Client: The target is Protein SprT-like, with this sequence: MDEQQLQQLTEQLSLTYFKKPFRHRAYFNSRLKTTGGRYLLNSHNIELNKKYLTEHGQKELEGIIKHELCHYHLHLEGKGYKHRDKDFRTLLKEVGAPRFCTPLEKEKKPQRKVRTYKCEACGQTFLRKRKMDTSRYVCGKCGGKIKEIIKKG

The starting design is a 70-residue minibinder: QEEPLEYLMVSREEALRIFDRALDMLEAGYSYRAISRFVYRRSSYTYDDLAREMGFRSFREYWERVKRRQ

A model of the two together, with the target as the first chain:
């Protein structure tokens, strides 16, 4: 997929799912690392990370584009365009766009040790790179005691 | 406090890593303002929105409740 094909796909998705034209630019930015895409407030352009197309296919890329188009259309219309805004959350669901992109392979299988903590009462888990002081912290959801889960070998 | 010029889409795993780093920053004595800027710039989520994604009500409420020990 080249830049012209990306532009055409973005324009097609905008008309199909939003019933509104996309009037700015969509392009790949190879400097995006673990970001699937971004919406630029000043230019109104959309940047996509080609790695998500390469690793996860066109349906993933389309989801990312629809997510960014939610920001785009709401921002230009003077509506709530931030992730927390009701307008954004509602539109995202209407067009079937995800809140988060699918992690890249390098994210799913980190080589570094991570620590797992679990609430003994409700079973909620937390991943931390650094040791948590469990004598001072409790589960924020239920107030239960938190314990580190130590994996064997 | 400066608003970001962009809105990012990250993976849930990256969001969790950013949230974990925000907790480390708080333990290290960074201000809520500095933590807020770091989280928002890296994810386009507030630290309260990230806390909510983690199953908590808010970042400050989680931290204060946990730190004070009930």
């Amino acid at each position: 997929m080249d830049e012209q094909q990306l532009q055409q796909l973005t324009e097609q998705l905008s008309l199909t799912y939003f019933k509104k034209p996309f009037r700015h630019r969509a392009y790949f930015n190879s400097r995006l690392k673990t970001t699937g895409g971004r919406y630029l407030l000043n230019s109104h352009n959309i940047e996509l990370n080609k790695k998500y197309l390469t690793e996860h296919g066109q349906k993933e890329l389309e989801g990312i584009i629809k997510h960014e188009l939610c920001h785009y259309h709401l921002h230009l219309e003077g509506k709530g365009y931030k992730h927390r805004d009701k307008d954004f959350r509602t539109l995202l669901k209407e067009v079937g766009a995800p809140r988060f992109c699918t992690p890249l392979e390098k994210e799913k299988k980190p080589q570094r040790k991570v620590r797992t903590y679990k609430c003994e009462a409700c079973g909620q888990t937390f991943l931390r790179k650094r040791k948590m002081d469990t004598s001072r912290y409790v589960c924020g959801k239920c107030g239960g005691k938190i314990k580190e889960i130590i994996k064997k070998g | 406090q400066e608003e970001p010029l962009e809105y990012l889409m990250v993976s849930r795993e990256e969001a969790l890593r950013i949230f974990d780093r925000a907790l480390d920053m708080l333990e290290a004595g960074y201000s809520y303002r500095a933590i807020s800027r770091f989280v928002y710039r890296r994810s386009s989520y507030t630290y309260d929105d990230l806390a909510r994604e983690m199953g908590f009500r808010s970042f400050r409420e989680y931290w204060e409740r946990v730190k004070r020990r009930q």

Where does it sit?

Consultant: The structures and binding outcomes here are all computed, not measured. A short binder strand, E6 to M9, pairs with the target strand at G36 to Y39. Nearby binder residues gather around target F100, while the binder's helices offer acidic side chains to target R99, R128 and R130.

Client: The first trial makes L5E, V10G, E13R and K67R. What happens?

Consultant: Binder L5 and V10 form backbone hydrogen bonds with target L41 and C101, respectively. V10 also touches target F100, E13 rests on target P103, and K67 grazes target R136 and Y137. The modelled interface deteriorates, with no reliable pose. Glycine may loosen the chain just after the strand, but its effect is not isolated.

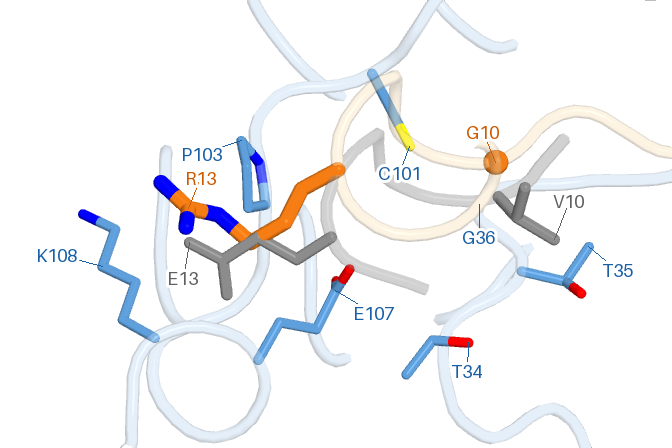
V10G and E13R near target C101, P103 and E107, with old side chains gray, new ones orange and target residues blue. In every panel, a dashed line is a polar contact in that particular model; a bond that most other predictions lack is treated as absent in the text.

Client: What about M9Q with V10M?

Consultant: Binder M9 nestles among target I64, H67, P98, F100 and C101, and V10 adjoins the last two. This pair is inferior by the score and cannot be placed confidently. A polar amide probably suits that largely nonpolar pocket less well than methionine.

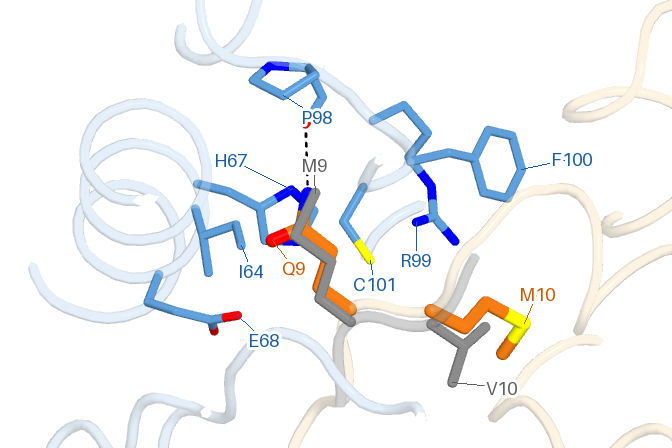
M9Q and V10M beside target I64, H67 and F100.

Client: And Y7H with V10S?

Consultant: Binder Y7 pairs its backbone with target Y39 and lies against target L41, H71, Y81 and K82, while V10 touches target F100. The modelled interface deteriorates sharply, leaving no trustworthy pose. Both replacements shrink the nonpolar surface, which may explain the loss.

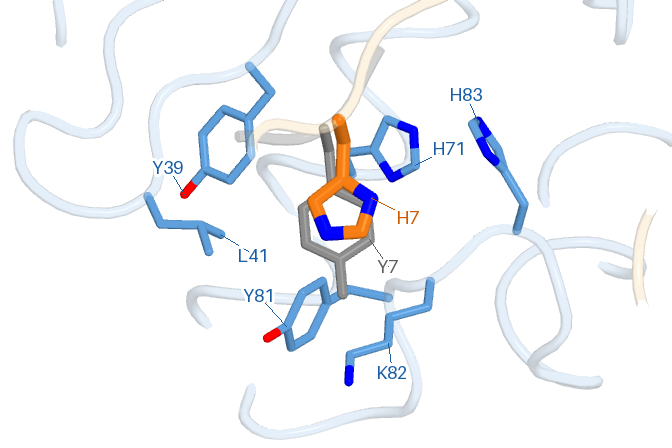
Y7H among target L41, H71, Y81 and K82.

Client: How do M9W, S44L, F56T and V66N fare?

Consultant: In the binder, M9 fills its pocket, the S44 backbone hydrogen-bonds to target H83, F56 brushes target Q124 and F126, and V66 leans on target Y137. By the score, the variant is far inferior. Its placement is uncertain. Tryptophan may be too bulky for the pocket, though the other replacements could contribute.

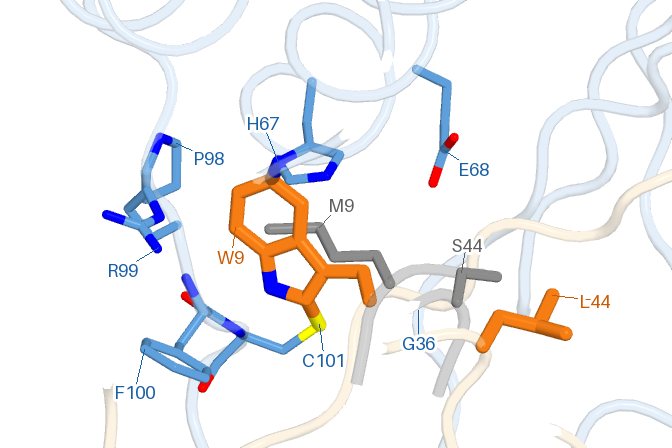
M9W and S44L, with target G36, H67 and F100.

Client: What do L5G and V10A do?

Consultant: The old residues flank the binder strand, bonding through their backbones to target L41 and C101. The modelled interface deteriorates, and no dependable pose emerges. Those bonds need no side chain, so the cost may come from added flexibility or lost packing.

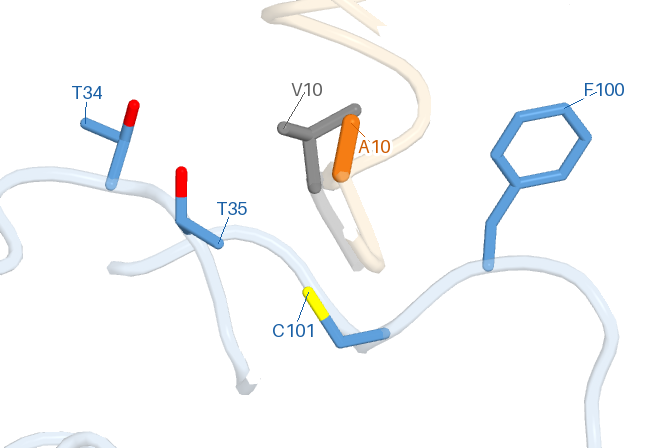
V10A near target T35, F100 and C101.

Client: And A15R with R17E?

Consultant: Binder A15 touches target F100, and R17 forms a salt bridge with target E107. The result is inferior by the score, without a reliable pose. Plausibly, glutamate repels target E107 and arginine fits poorly beside the target's aromatic ring. The starting design is still the running best.

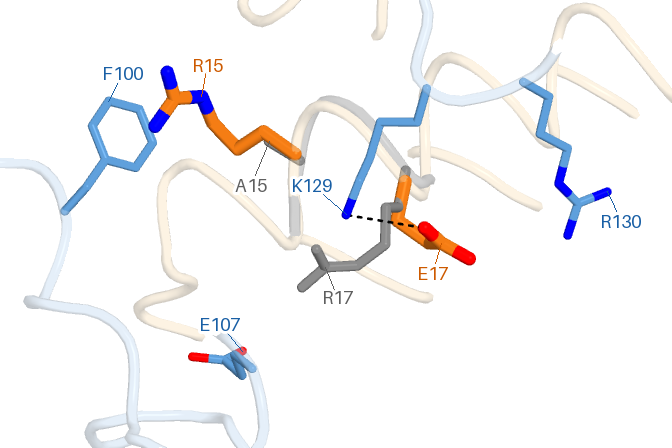
R17E and A15R, with target F100, E107 and K129.

Client: What comes of L8V, V10L, A15L and R69L?

Consultant: Binder L8 lies against target T35 and R38, V10 and A15 touch target F100, and R69 hydrogen-bonds to the backbone of target S135. The modelled interface improves, and all four replacements enter the running best.

Binder V8 keeps the old contacts and adds a backbone hydrogen bond to target H83. L10 now rests on target T35 while keeping the bond to target C101, L15 meets target F100, and L69 has no steady partner. Elsewhere, binder E6 reaches target L40, Y45 trades target R99 and F100 for R84, and E53 gains a salt bridge to that arginine. Valine's preference for strands and the leucines' larger nonpolar surface may help, but the credit cannot be divided.

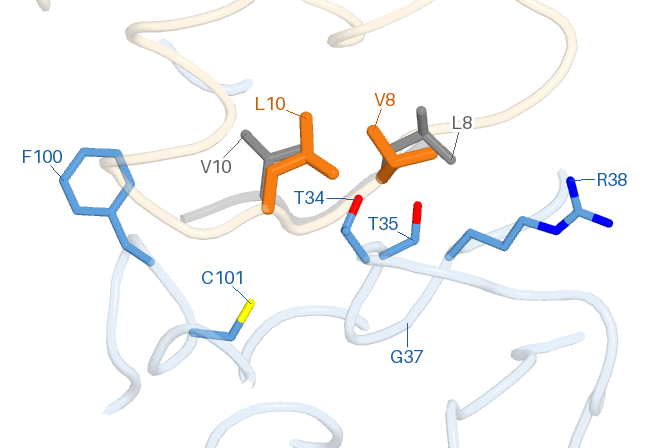
L8V and V10L beside target T35, R38 and C101.

Client: What about E13R and D49K?

Consultant: Binder E13 contacts target P103, and D49 sits against target R84. The modelled interface deteriorates severely, with no credible pose. Swapping acids for bases probably brings repulsion, especially near target R84.

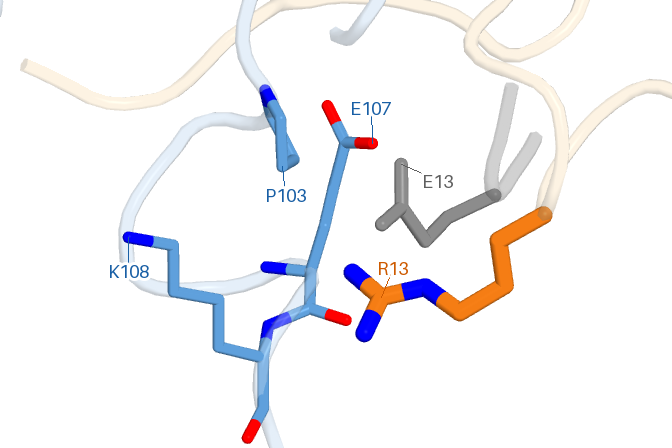
E13R laid onto the earlier design's pose, near target P103, E107 and K108.

Client: And M9F, R12E, E13F and R57E?

Consultant: Binder M9 occupies the pocket, while R12, E13 and R57 touch target F100, P103 and G140, respectively. This combination is far inferior by the score, and its position is unresolved. A rigid ring may not fit where methionine bends, although three charge changes cloud that reading.

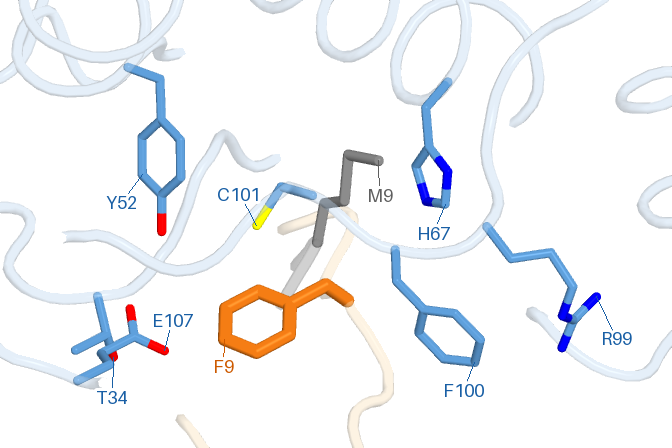
M9F laid onto the earlier design's pose, near target H67, F100 and C101.

Client: How about Y40M with F56H?

Consultant: Binder Y40 only skims target K82, and F56 lightly touches target F126, R128, M132 and G140. The pair is superior by the score and is carried forward. Neither new residue holds a steady target contact in this prediction. Elsewhere, binder Y7 gains target H83, E14 meets target T34, and R17 hydrogen-bonds to the backbone of target E107. The benefit may be indirect, through how the binder settles.

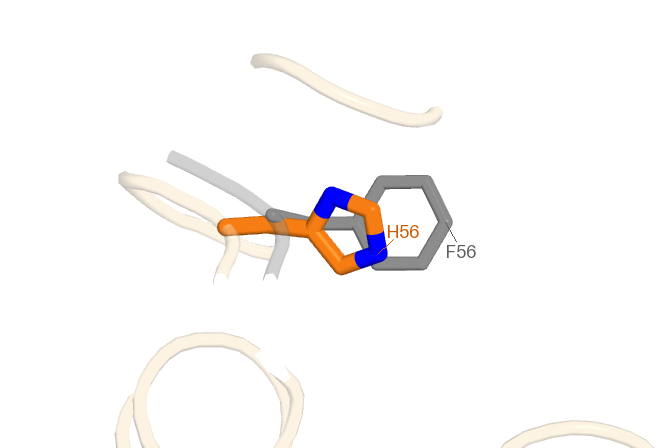
F56H with the old binder laid onto the new pose and no target residue close enough to draw.

Client: What happens with Y47L and E61A?

Consultant: Both sit in binder helices without lasting target contact. The modelled interface improves, making this the running best. The new residues also stay clear of the target, and binder E53 loses its packing against target R99. The contacts do not explain the gain.

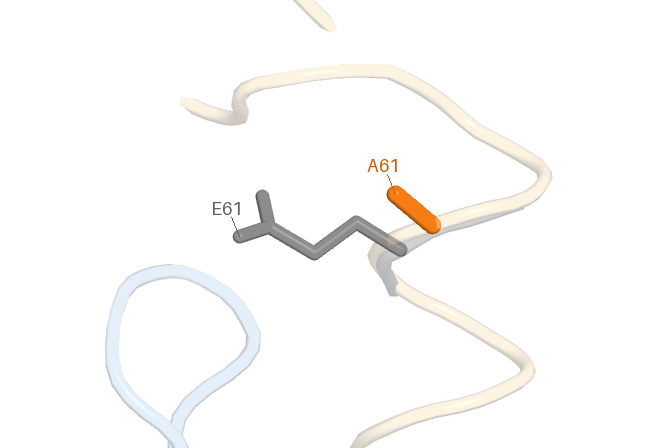
E61A with the old binder laid onto the new pose and no target residue within drawing range.

Client: And L5E with L69R?

Consultant: Binder L5 has its backbone bond to target L41, and L69 by now rests on target V138. The modelled interface is essentially unchanged, so the running best stays. Binder E5 keeps the bond, as expected of a backbone interaction, while R69 finds no steady partner.

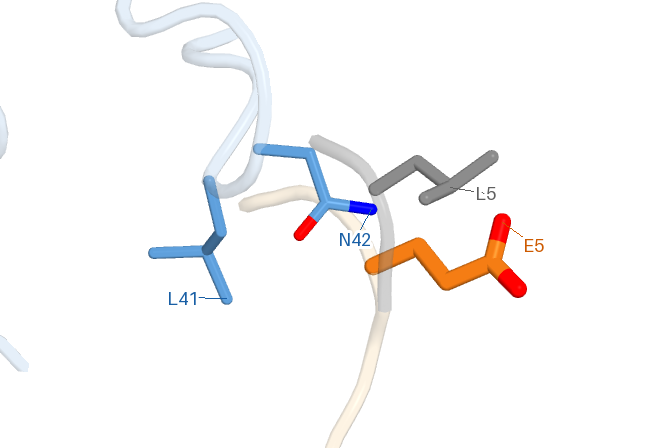
L5E beside target L41 and N42.

Client: What do D20Y and W63Y bring?

Consultant: Binder D20 now only grazes target R128 and K129, and W63 has no regular target contact. The variant is about level by the score, and neither replacement is kept. Binder Y20 lies against target F126, L127 and R128 and hydrogen-bonds to the L127 backbone. Binder D24 gains a salt bridge with target R128, and Y63 stays unengaged. Extra contacts evidently need not strengthen predicted binding.

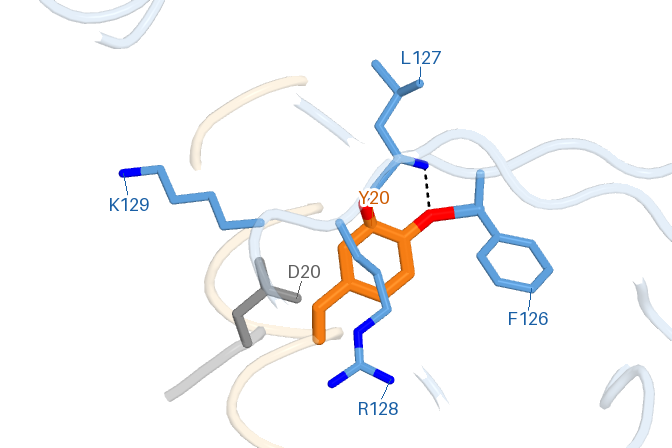
D20Y beside target F126, L127 and R128.

Client: How do V8T and M9Y fare?

Consultant: Binder V8 touches target T35 and R38, and M9 sits in the pocket, its backbone paired with target G36 and G37. The modelled interface deteriorates greatly. Binder Y9 keeps that pairing and hydrogen-bonds to the backbones of target P98, F100 and C101, but no longer packs against P98. Binder T8 loses target R38, while E3 gains target L41 and Y81. Accommodating a bulky ring and its hydroxyl may cost more than the new bonds repay, though V8T could share the blame.

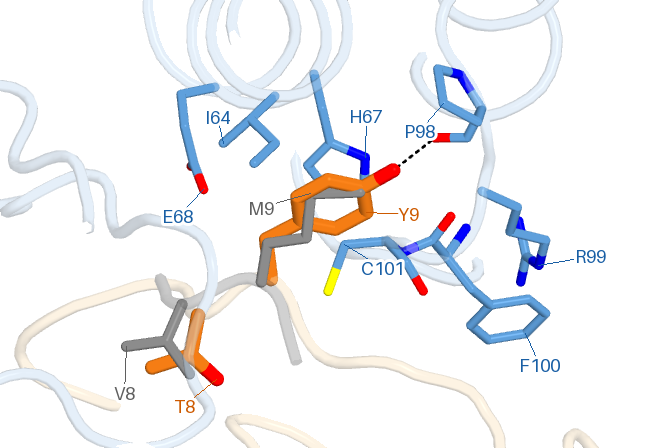
M9Y and V8T, with target I64, H67, P98 and F100.

Client: What about E2L, E14R, L15F and Y62R?

Consultant: Binder E2 has no steady partner, E14 touches target T34 near the like-charged target E107, L15 meets target F100, and Y62 rests on target G140. By the score, this set is far inferior. Binder L2 remains free, R14 only brushes its target neighbours, F15 retains target F100, and R62 loses contact. Binder Y45 gains a hydrogen bond to target R99, but R17 loses its salt bridge to target E107. The lost packing and bridge may outweigh any relief of repulsion.

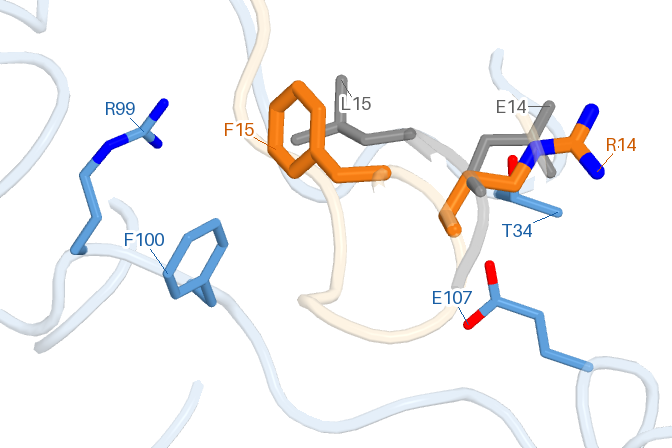
E14R and L15F near target T34, F100 and E107.

Client: And P4A with L10V?

Consultant: Binder P4 skims target L41, while L10 leans on target T35 and bonds to the backbone of target C101. The modelled interface deteriorates. Binder A4 still skims its neighbour, and V10 keeps the bond but loses target T35. Leucine's reach probably matters, though proline's rigidity might too.

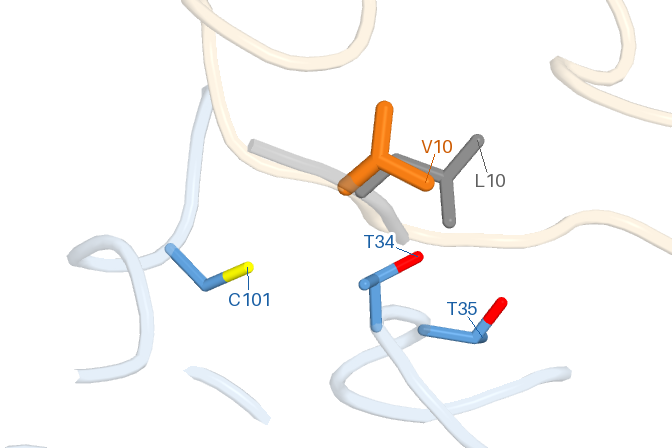
L10V beside target T34, T35 and C101.

Client: Which design is best overall?

Consultant: The one carrying L8V, V10L, A15L, Y40M, Y47L, F56H, E61A and R69L, which is far superior to the start by the score: QEEPLEYVMLSREELLRIFDRALDMLEAGYSYRAISRFVMRRSSYTLDDLAREMGHRSFRAYWERVKRLQ

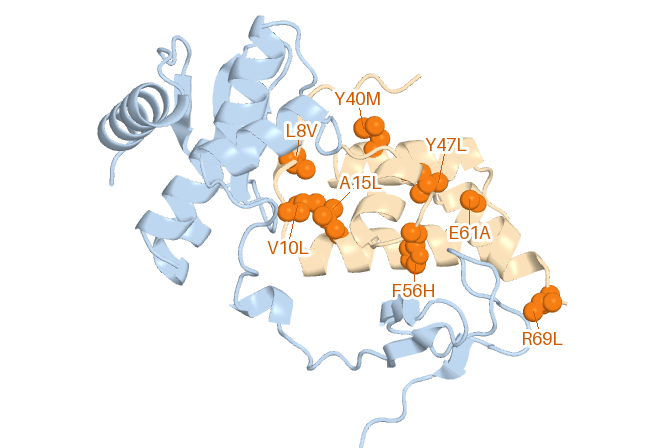
The whole final complex, with the target pale blue, the binder pale orange and side chains that differ from the start as orange spheres.

Client: So what does this target want from a binder?

Consultant: The predictions favor a binder strand paired with target G36 to Y39, flanked by backbone bonds to target L41 and C101. Along it, they favor acidic E6 by target R38, aromatic Y7 against target H71 and Y81, compact V8, flexible nonpolar M9 in the pocket, and L10 reaching target T35. Beyond it, nonpolar binder L15 covers target F100, basic R17 pairs with target E107, and acidic D24, D49 and E53 face the target's arginines.

They disfavor polar or aromatic replacements at binder position 9, small residues at 10, and charge reversals at 13, 17 or 49. Every trial combines replacements, so these preferences are inferences, best supported at positions 9 and 10.